Side-chain substitutions in an antibody Fv modelled against a YlxR domain-containing protein

The target was a YlxR domain-containing protein with the sequence: MKGASRPDRSTAVTQTAKKKKGPRQKHVPQRTCVACRHTDAKRTLIRLVRDADARVHIDPTGKRNGRGAYLCNDPACWDQALRRHALERALRVSALHPDDLAALEAYARTLPSVTGVK

The starting Fv, with its heavy chain (HC) and light chain (LC) each numbered sequentially, was: VH: EVQLVESGGGLVKPGGSLRLSCAASGFTFSLYYMHWVRQTPEKRLEWVATIGVFGFLKYFPDSVKGRFTISRDNAKNSLYLQMNSLRAEDTAVYYCAREDWGKIESPVDGMDVWGQGTTVTVSS VL: DIVMTQTPLSLSVTPGQPASISCKSSQRLLDFDDDIYLNWYLQKPGQSPQLLIYYASKRLSGVPDRFSGSGSGTDFTLKISRVEAEDVGVYYCMQTDNRPDTFGGGTKVEIK

Computed backbone of the complex, before any changes:
């Protein structure tokens, strides 16, 4: 666990070391929203994946190959992530392809409105 | 030199419409989130609208949602605010402002350049 | 909506003396990347607002180092170590942590 700051009420309490086995290489880490740092509730997390050509896709089944990052289905998390470049950092791309950014923005508009959370 | 210049303000009756424009120069307009902020006669600042770099993401406070629309034309370096169903409380000086989005490393957070403003008066 | 409350409403300061302005948010601002989305603006008489401070404590390039910002959670402060005549105007804090983006009510700084 090596996250910054504060989750509100999750057990998700960290980012980085290489571990070995029991440990890990590309193991199955806790899924954490890159914007609000919520861990858990995989049905409320949307996976984004970078493919071998550095293109970014929304991956609803979780089965696409590539480096993944997660966002809550909360429009506030998508607003923050896109505005603050959290996806570029999490997916280790220098910039989102313009078509991918446009698709991510269009998808974010489809999310249910949720407000009032810090 | 970096500049934003608003235009299109004026006197309008309640229920009327007005379209504001903001002309940008001296910077790569398409790399910036753009904002409208208004200043009321009481000198309070109110955020009015935000538009992302491609013009797909648009955000409004509840006070103007459904009445105001924001748009941009990146080829013309221009930002627009369409204001419909105007009310007396919409009376304000309207500013456009930019926010650096295109720099992922060391971004400035906030509105680092503002226009001079254009005055909208909604009065019977 | 996050309400930003500034105090005092006005300050009258002798040139060369310090000034301190408080901004309090109605709920905690996020610090998940160690960056707090709180800005300070100055509006000089007859001018548009100008950005001074972002991330609560970072000065925009060209802003004199007599300006400093600090704070976290709900409590934020702008300090001017030695007020100069050109610092006269209205100071506003602004949060962009949560929509709608909101400003404080302003603090007028005058020279006496």
């Amino acid at each position: 666990m090596k996250g910054a700051s504060r989750p509100d009420r999750s057990t998700a309490v960290t980012q980085t070391a290489k571990k070995k086995k029991g440990p890990r290489q590309k193991h199955v880490p806790q899924r954490t929203c890159v914007a609000c740092r919520h861990t858990d509730a995989k049905r409320t997390l949307i996976r984004l994946v970078r493919d071998a050509d550095a293109r970014v896709h929304i991956d609803p089944t979780g089965k696409r190959n590539g480096r993944g990052a997660y966002l809550c289905n909360d429009p506030a998390c998508w607003d923050q992530a896109l505005r603050r470049h959290a996806l570029e950092r999490a997916l280790r791309v220098s910039a989102l392809h313009p078509d991918d950014l446009a698709a991510l923005e269009a998808y974010a508009r489809t999310l249910p409105s949720v407000t009032g959370v810090k | 030199e970096v500049q934003l210049v608003e235009s299109g303000g004026g006197l309008v009756k309640p229920g009327g419409s007005l379209r504001l424009s903001c002309a940008a120069s001296g910077f790569t307009f398409s790399l910036y989130y753009m904002h409208w902020v208004r200043q009321t006669p009481e000198k309070r600042l109110e955020w009015v609208a935000t538009i992302g770099v491609f013009g797909f993401l648009k955000y409004f406070p509840d006070s103007v949602k459904g009445r105001f629309t924001i748009s941009r034309d990146n080829a013309k370096n221009s930002l627009y605010l369409q204001m419909n169903s105007l009310r007396a409380e919409d009376t304000a000086v309207y500013y456009c402002a930019r926010e650096d989005w295109g720099k992922i490393e060391s971004p400035v957070d906030g509105m680092d350049v503002w226009g001079q403003g254009t005055t909208v008066t909604v009065s019977s | 909506d996050i309400v930003m409350t500034q105090t005092p409403l006005s300050l009258s300061v002798t040139p060369g003396q310090p000034a301190s302005i408080s901004c309090k948010s109605s709920q905690r601002l996020l610090d998940f990347d160690d960056d707090i989305y709180l800005n300070w603006y100055l509006q000089k008489p007859g001018q548009s607002p100008q950005l001074l401070i972002y991330y609560a404590s970072k000065r925009l390039s060209g802003v004199p180092d007599r300006f400093s910002g600090s704070g976290s959670g709900t409590d934020f402060t702008l300090k001017i170590s030695r007020v100069e005549a050109e610092d006269v105007g209205v100071y506003y804090c602004m949060q962009t942590d949560n929509r709608p983006d909101t400003f404080g009510g302003g603090t007028k700084v005058e020279i006496k």

All structures and outcomes came from computational prediction, and nothing was measured in the laboratory.

The first design carried HC W101T in CDR-H3, and predicted affinity increased greatly. The tryptophan had rested against target R83, H85 and L101, with hydrogen bonds to H85 and the L82 backbone. Threonine kept only the R83 contact and a hydrogen bond to H85. Elsewhere, HC L57 gained packing against target A108 and R109, while HC I104 left target H85 and A95. The smaller side chain may have let the Fv settle more favorably against the target helices. This design became the baseline.

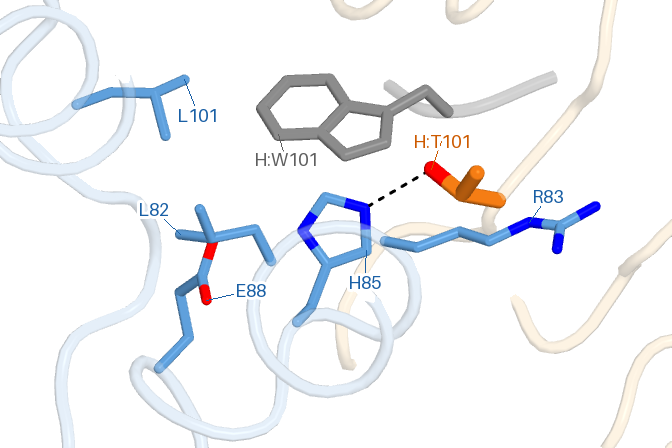
HC W101T is shown with target L82, R83, H85, E88 and L101, with the old side chain in gray, the new one in orange and target residues in blue. Throughout, dashed lines are the polar contacts of just the one model drawn; the text follows the consensus of the predictions, so the two can differ.

With HC F54H in CDR-H2, predicted affinity was essentially unchanged. Like phenylalanine, histidine lay against target L101, A102 and E105 and made a backbone hydrogen bond to E105. A smaller, more polar ring appeared able to cover the same helical surface. The mutation was not retained.

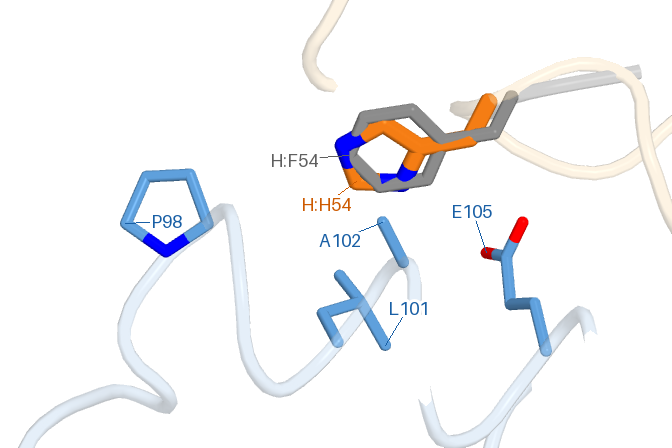
HC F54H is shown with target P98, L101, A102 and E105.

HC L57Y, also in CDR-H2, caused the modelled interface to deteriorate sharply. Leucine had fitted against target E105, A108 and R109, whereas the tyrosine variant could not be placed reliably on the target. A long, rigid ring may not fit where leucine did, although there were no dependable new contacts to confirm this. The baseline kept leucine.

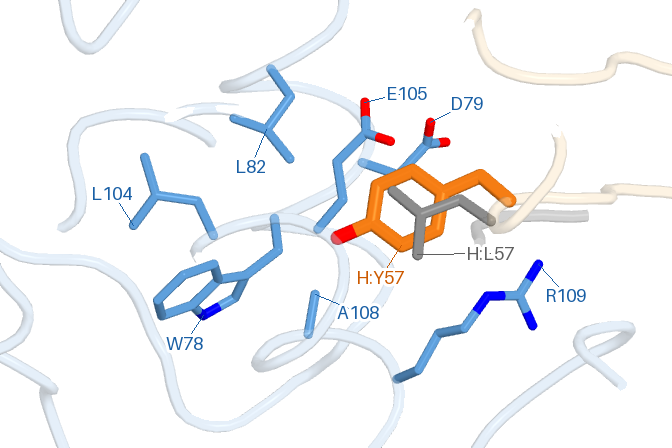
HC L57Y is shown with target W78, D79, L82, L104, E105, A108 and R109.

The next design introduced HC Y59T in CDR-H2, and predicted affinity decreased greatly. Both residues touched target D79, but with threonine the Fv moved, HC L57 lost its contact with target R109, and LC D97 gained a salt bridge to target R37. The reach of the aromatic ring may have supported an orientation that the short threonine could not maintain. The mutation was discarded.

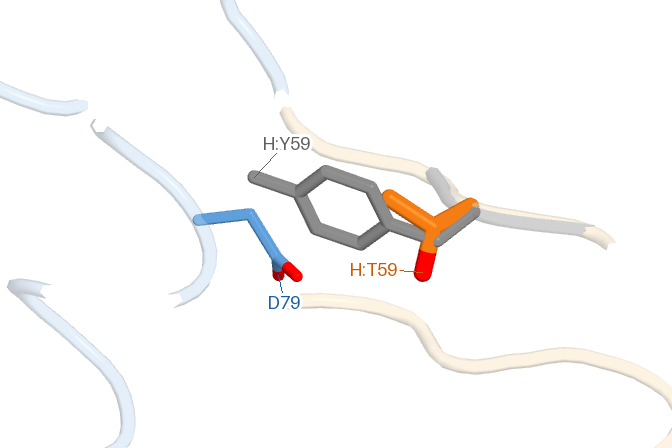
HC Y59T is shown with target D79, with the old binder superimposed on the new pose.

LC T96D in CDR-L3 produced a large decrease in predicted affinity. Threonine had made side-chain and backbone hydrogen bonds with target R84. Aspartate formed salt bridges and backbone hydrogen bonds with target R83 and R84, but R84 lost its salt bridge to HC E99 and its packing with LC F32. The added carboxylate probably competed for arginines that already had acidic partners, so apparent charge complementarity came at the expense of an existing network. Threonine was kept.

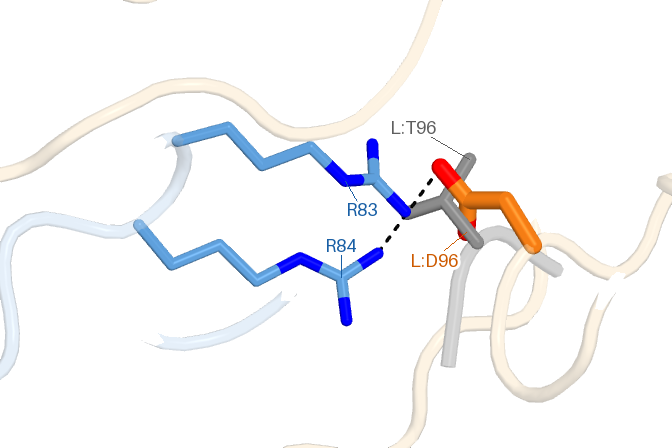
LC T96D is shown with target R83 and R84.

When HC E99K reversed a charge in CDR-H3, the modelled interface deteriorated severely. Glutamate had formed salt bridges with target R83 and R84, and no trustworthy arrangement of the complex emerged with lysine. The likely cause was the replacement of attraction by repulsion beside these arginines. The baseline was left as it was.

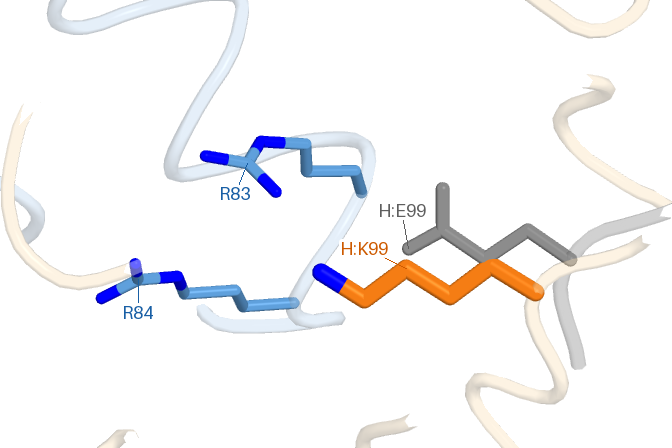
HC E99K is shown with target R83 and R84.

HC F54Y left predicted affinity about where it had been. Tyrosine preserved the contacts with target L101, A102 and E105 and added a hydrogen bond to the backbone of target P98. That bond may only have repaid the cost of taking a hydroxyl group out of water. Together with the histidine variant, this suggested that several flat rings served equally well here. Phenylalanine remained in the baseline.

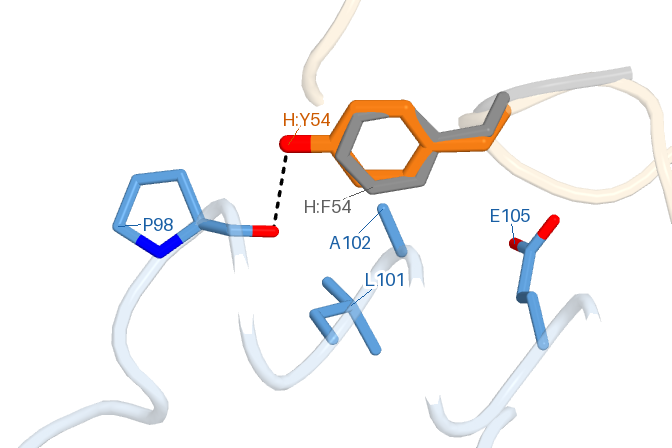
HC F54Y is shown with target P98, L101, A102 and E105.

After HC I104Q in CDR-H3, the modelled interface neither improved nor deteriorated appreciably. Isoleucine had leaned on target E88 and S94, while the polar glutamine found no consistent partner. The lost packing therefore seemed to have contributed little. The mutation was not carried forward.

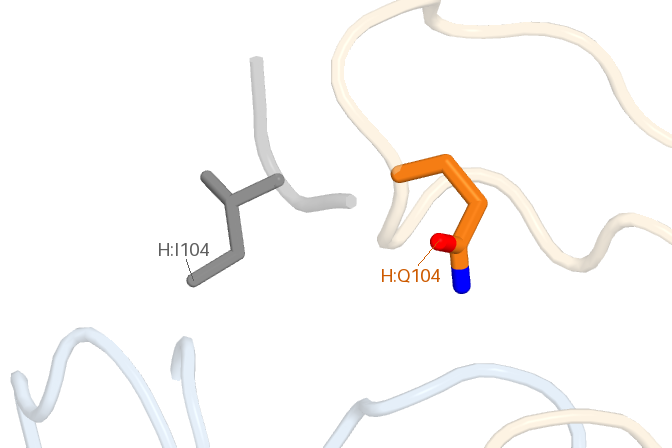
HC I104Q is shown with the old binder superimposed on the new pose and no target residue near enough to be drawn.

HC V53K in CDR-H2 increased predicted affinity. Valine had only grazed target L101 and E105. With lysine, the Fv shifted and this position gained a backbone hydrogen bond to E105. No salt bridge from the lysine appeared, so the benefit may have come from better placement of the loop, perhaps helped by longer-range attraction to the glutamate. This design became the baseline, with HC W101T retained.

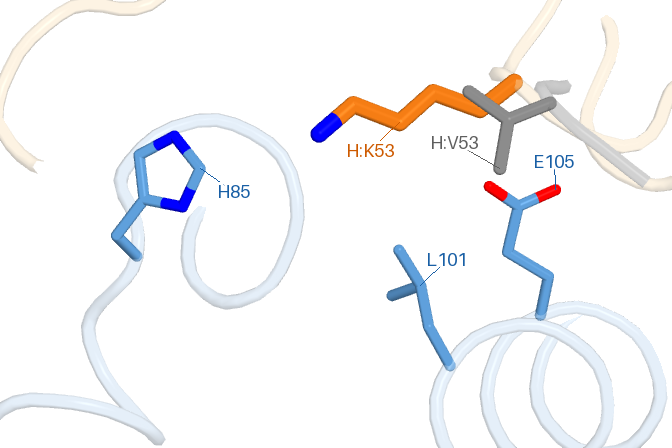
HC V53K is shown with target H85, L101 and E105.

The neighboring mutation HC G52S improved the modelled interface. Glycine had made only marginal contact with target E105, whereas serine packed against it and formed a hydrogen bond. The pose adjusted, HC G55 and HC F56 gained backbone hydrogen bonds to the same glutamate, and HC E99 gained packing against target R83. The small hydroxyl-bearing side chain appeared to help organize CDR-H2 around the E105 carboxylate. The mutation was added to the baseline.

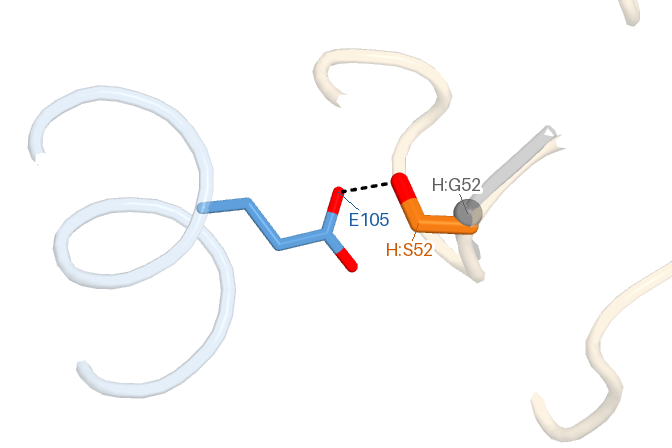
HC G52S is shown with target E105.

At the same position, HC S52H decreased predicted affinity substantially. Histidine lacked the serine's interactions with target E105 and merely brushed target D79. As the Fv moved, HC K53 lost its hydrogen bond to E105 and HC F54 came away from target P98 and L101. New contacts from HC Y33 and HC L57 to D79 did not compensate. The ring was probably too large for a site that accepted glycine and favored serine, and serine was kept.

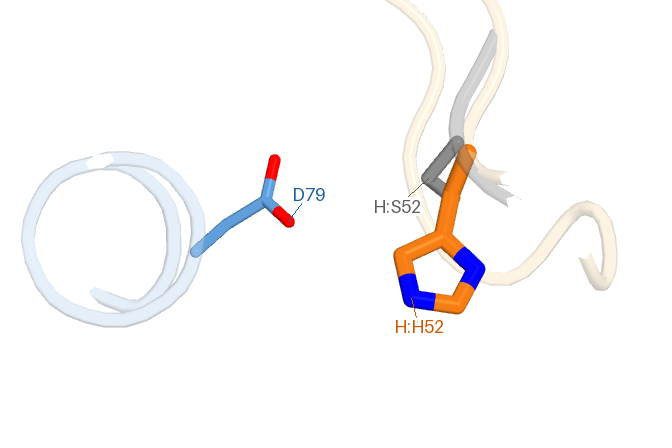
HC S52H is shown with target D79, with the old binder superimposed on the new pose.

HC F56I in CDR-H2 had no appreciable effect on predicted affinity. Isoleucine covered target E105, A106 and R109 as phenylalanine had, suggesting that this packing did not require a ring. The backbone hydrogen bonds from HC positions 55 and 56 to E105 disappeared, while LC T96 gained contact with target R83. The contacts did not explain why those losses cost so little. The baseline kept phenylalanine.

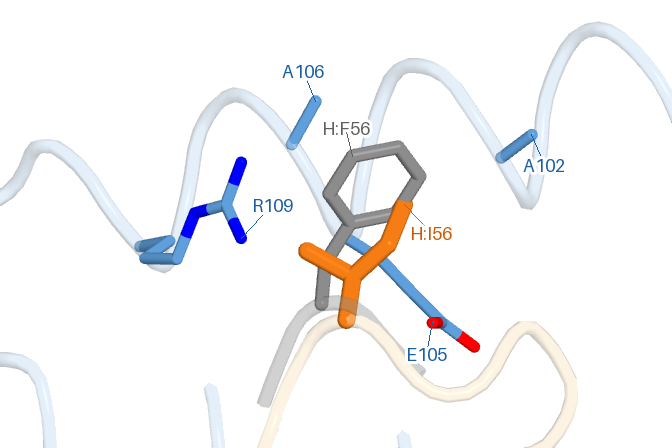
HC F56I is shown with target A102, E105, A106 and R109.

With LC R99E in CDR-L3, the modelled interface deteriorated. Arginine had formed a salt bridge with target D79 while lying near the like charge of target R83. Glutamate might in principle have paired with R83, but it made no stable target contact. The pose changed, and although HC Y59 gained a hydrogen bond to D79, LC T96 lost its backbone hydrogen bond to target R84. The original salt bridge apparently outweighed the nearby repulsion, and arginine stayed.

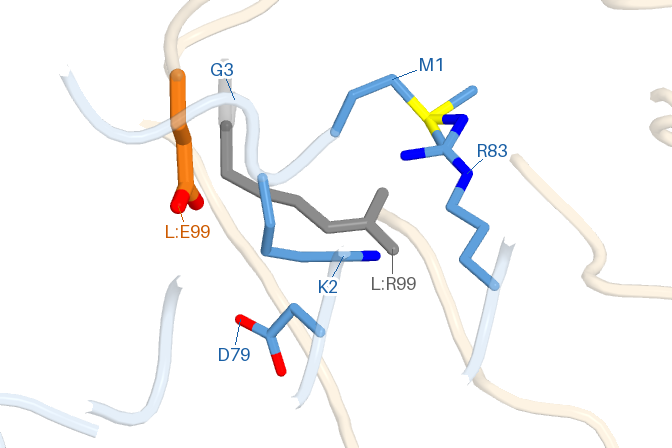
LC R99E is shown with target M1, K2, G3, D79 and R83.

LC F32V in CDR-L1 gave much the same predicted affinity as the baseline. Phenylalanine had sat against target A35, Q80 and R84, whereas valine touched target R37 instead, and LC D33 lost its packing against target R89. This loop seemed able to exchange one set of contacts for another at little cost. The mutation was not adopted.

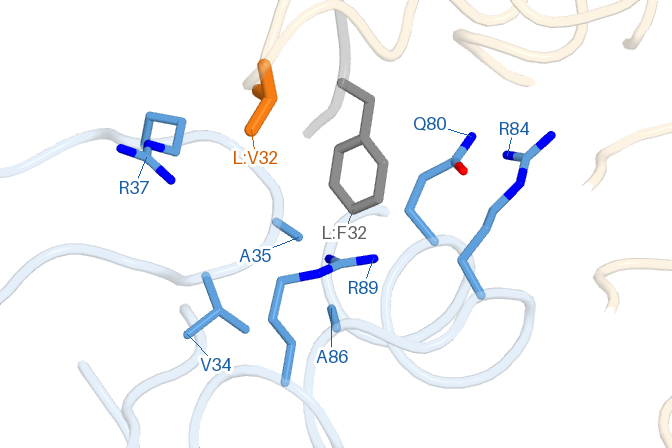
LC F32V is shown with target V34, A35, R37, Q80, R84, A86 and R89.

The design bearing LC F32Y also left predicted affinity effectively unchanged. Although it retained a ring, tyrosine behaved like valine, trading target A35, Q80 and R84 for R37, with the same loss of packing at LC D33. Similar results from such different side chains suggested a permissive position. Phenylalanine was again kept.

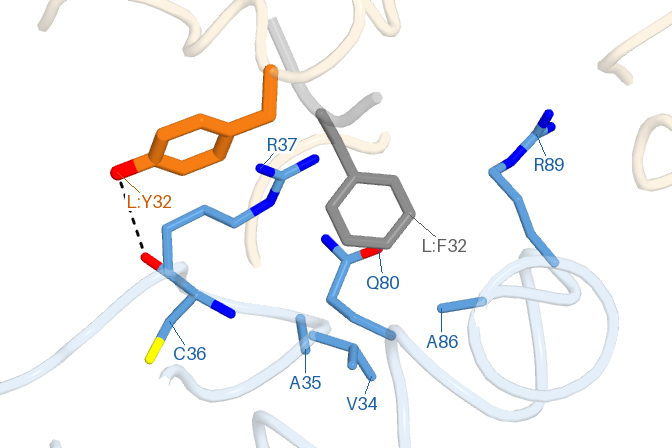
LC F32Y is shown with target V34, A35, C36, R37, Q80, A86 and R89.

HC I104L made the modelled interface neither clearly better nor worse. In this baseline, isoleucine contacted target E88 and R89, while its isomer leucine only skimmed target V93. As with glutamine, giving up the isoleucine contacts carried no evident penalty, consistent with a minor role for this side chain. The baseline was unchanged.

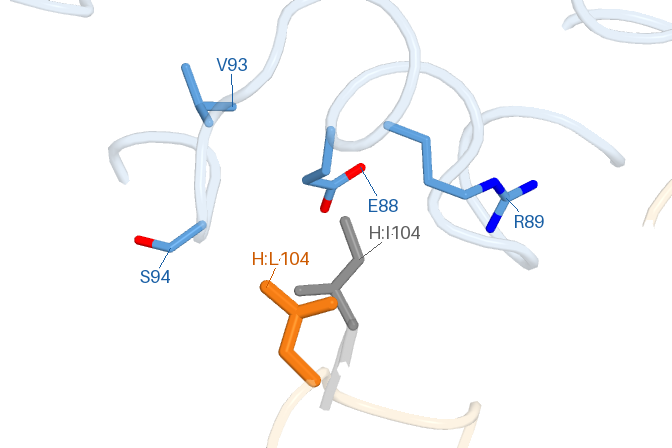
HC I104L is shown with target E88, R89, V93 and S94.

The best design overall combined HC W101T, HC V53K and HC G52S. Its interface was modelled with confidence, and its predicted affinity was far higher than that of the starting Fv.

Its sequence was: VH: EVQLVESGGGLVKPGGSLRLSCAASGFTFSLYYMHWVRQTPEKRLEWVATISKFGFLKYFPDSVKGRFTISRDNAKNSLYLQMNSLRAEDTAVYYCAREDTGKIESPVDGMDVWGQGTTVTVSS VL: DIVMTQTPLSLSVTPGQPASISCKSSQRLLDFDDDIYLNWYLQKPGQSPQLLIYYASKRLSGVPDRFSGSGSGTDFTLKISRVEAEDVGVYYCMQTDNRPDTFGGGTKVEIK

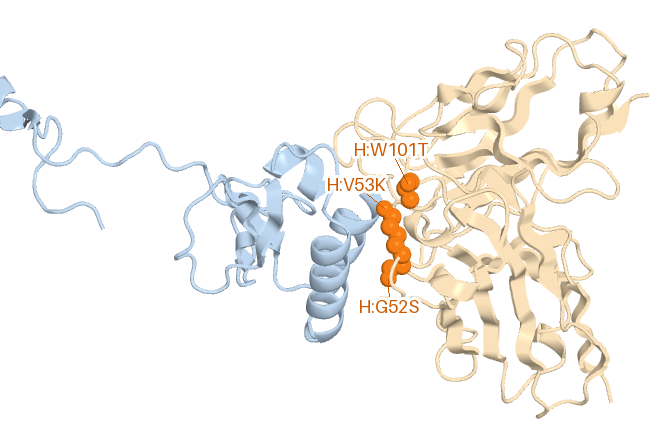
The whole final complex is shown with the target in pale blue, the binder in pale orange and the side chains that differ from the start as orange spheres.

Taken together, the predictions favored a binder that engaged two main regions of the target. The first was the helical surface from target P98 to R109, where E105 accepted hydrogen bonds from the HC S52 side chain and the backbone of HC residues 53 to 56. This region was best served by a small hydrogen-bond donor at HC 52, lysine over valine at HC 53, and leucine over tyrosine at HC 57. Each ring tried at HC 54 sufficed, as did either phenylalanine or isoleucine at HC 56.

The second region was the charged patch of target D79, R83 and R84. In the best design, HC E99 and LC D101 paired with R83, HC D109 paired with R84, and LC R99 paired with D79, although the roles of the aspartates were not tested by mutation. Around these charges, the predictions favored a neutral hydroxyl at LC 96, tyrosine at HC 59, and compact threonine over tryptophan at HC 101. HC 104 and LC 32 tolerated the substitutions tried but offered no gain. The predictions argued against bulky rings at HC 52, 57 or 101, shortening HC Y59, reversing the charge of HC E99 or LC R99, and adding an acid at LC 96 beside target arginines that were already paired.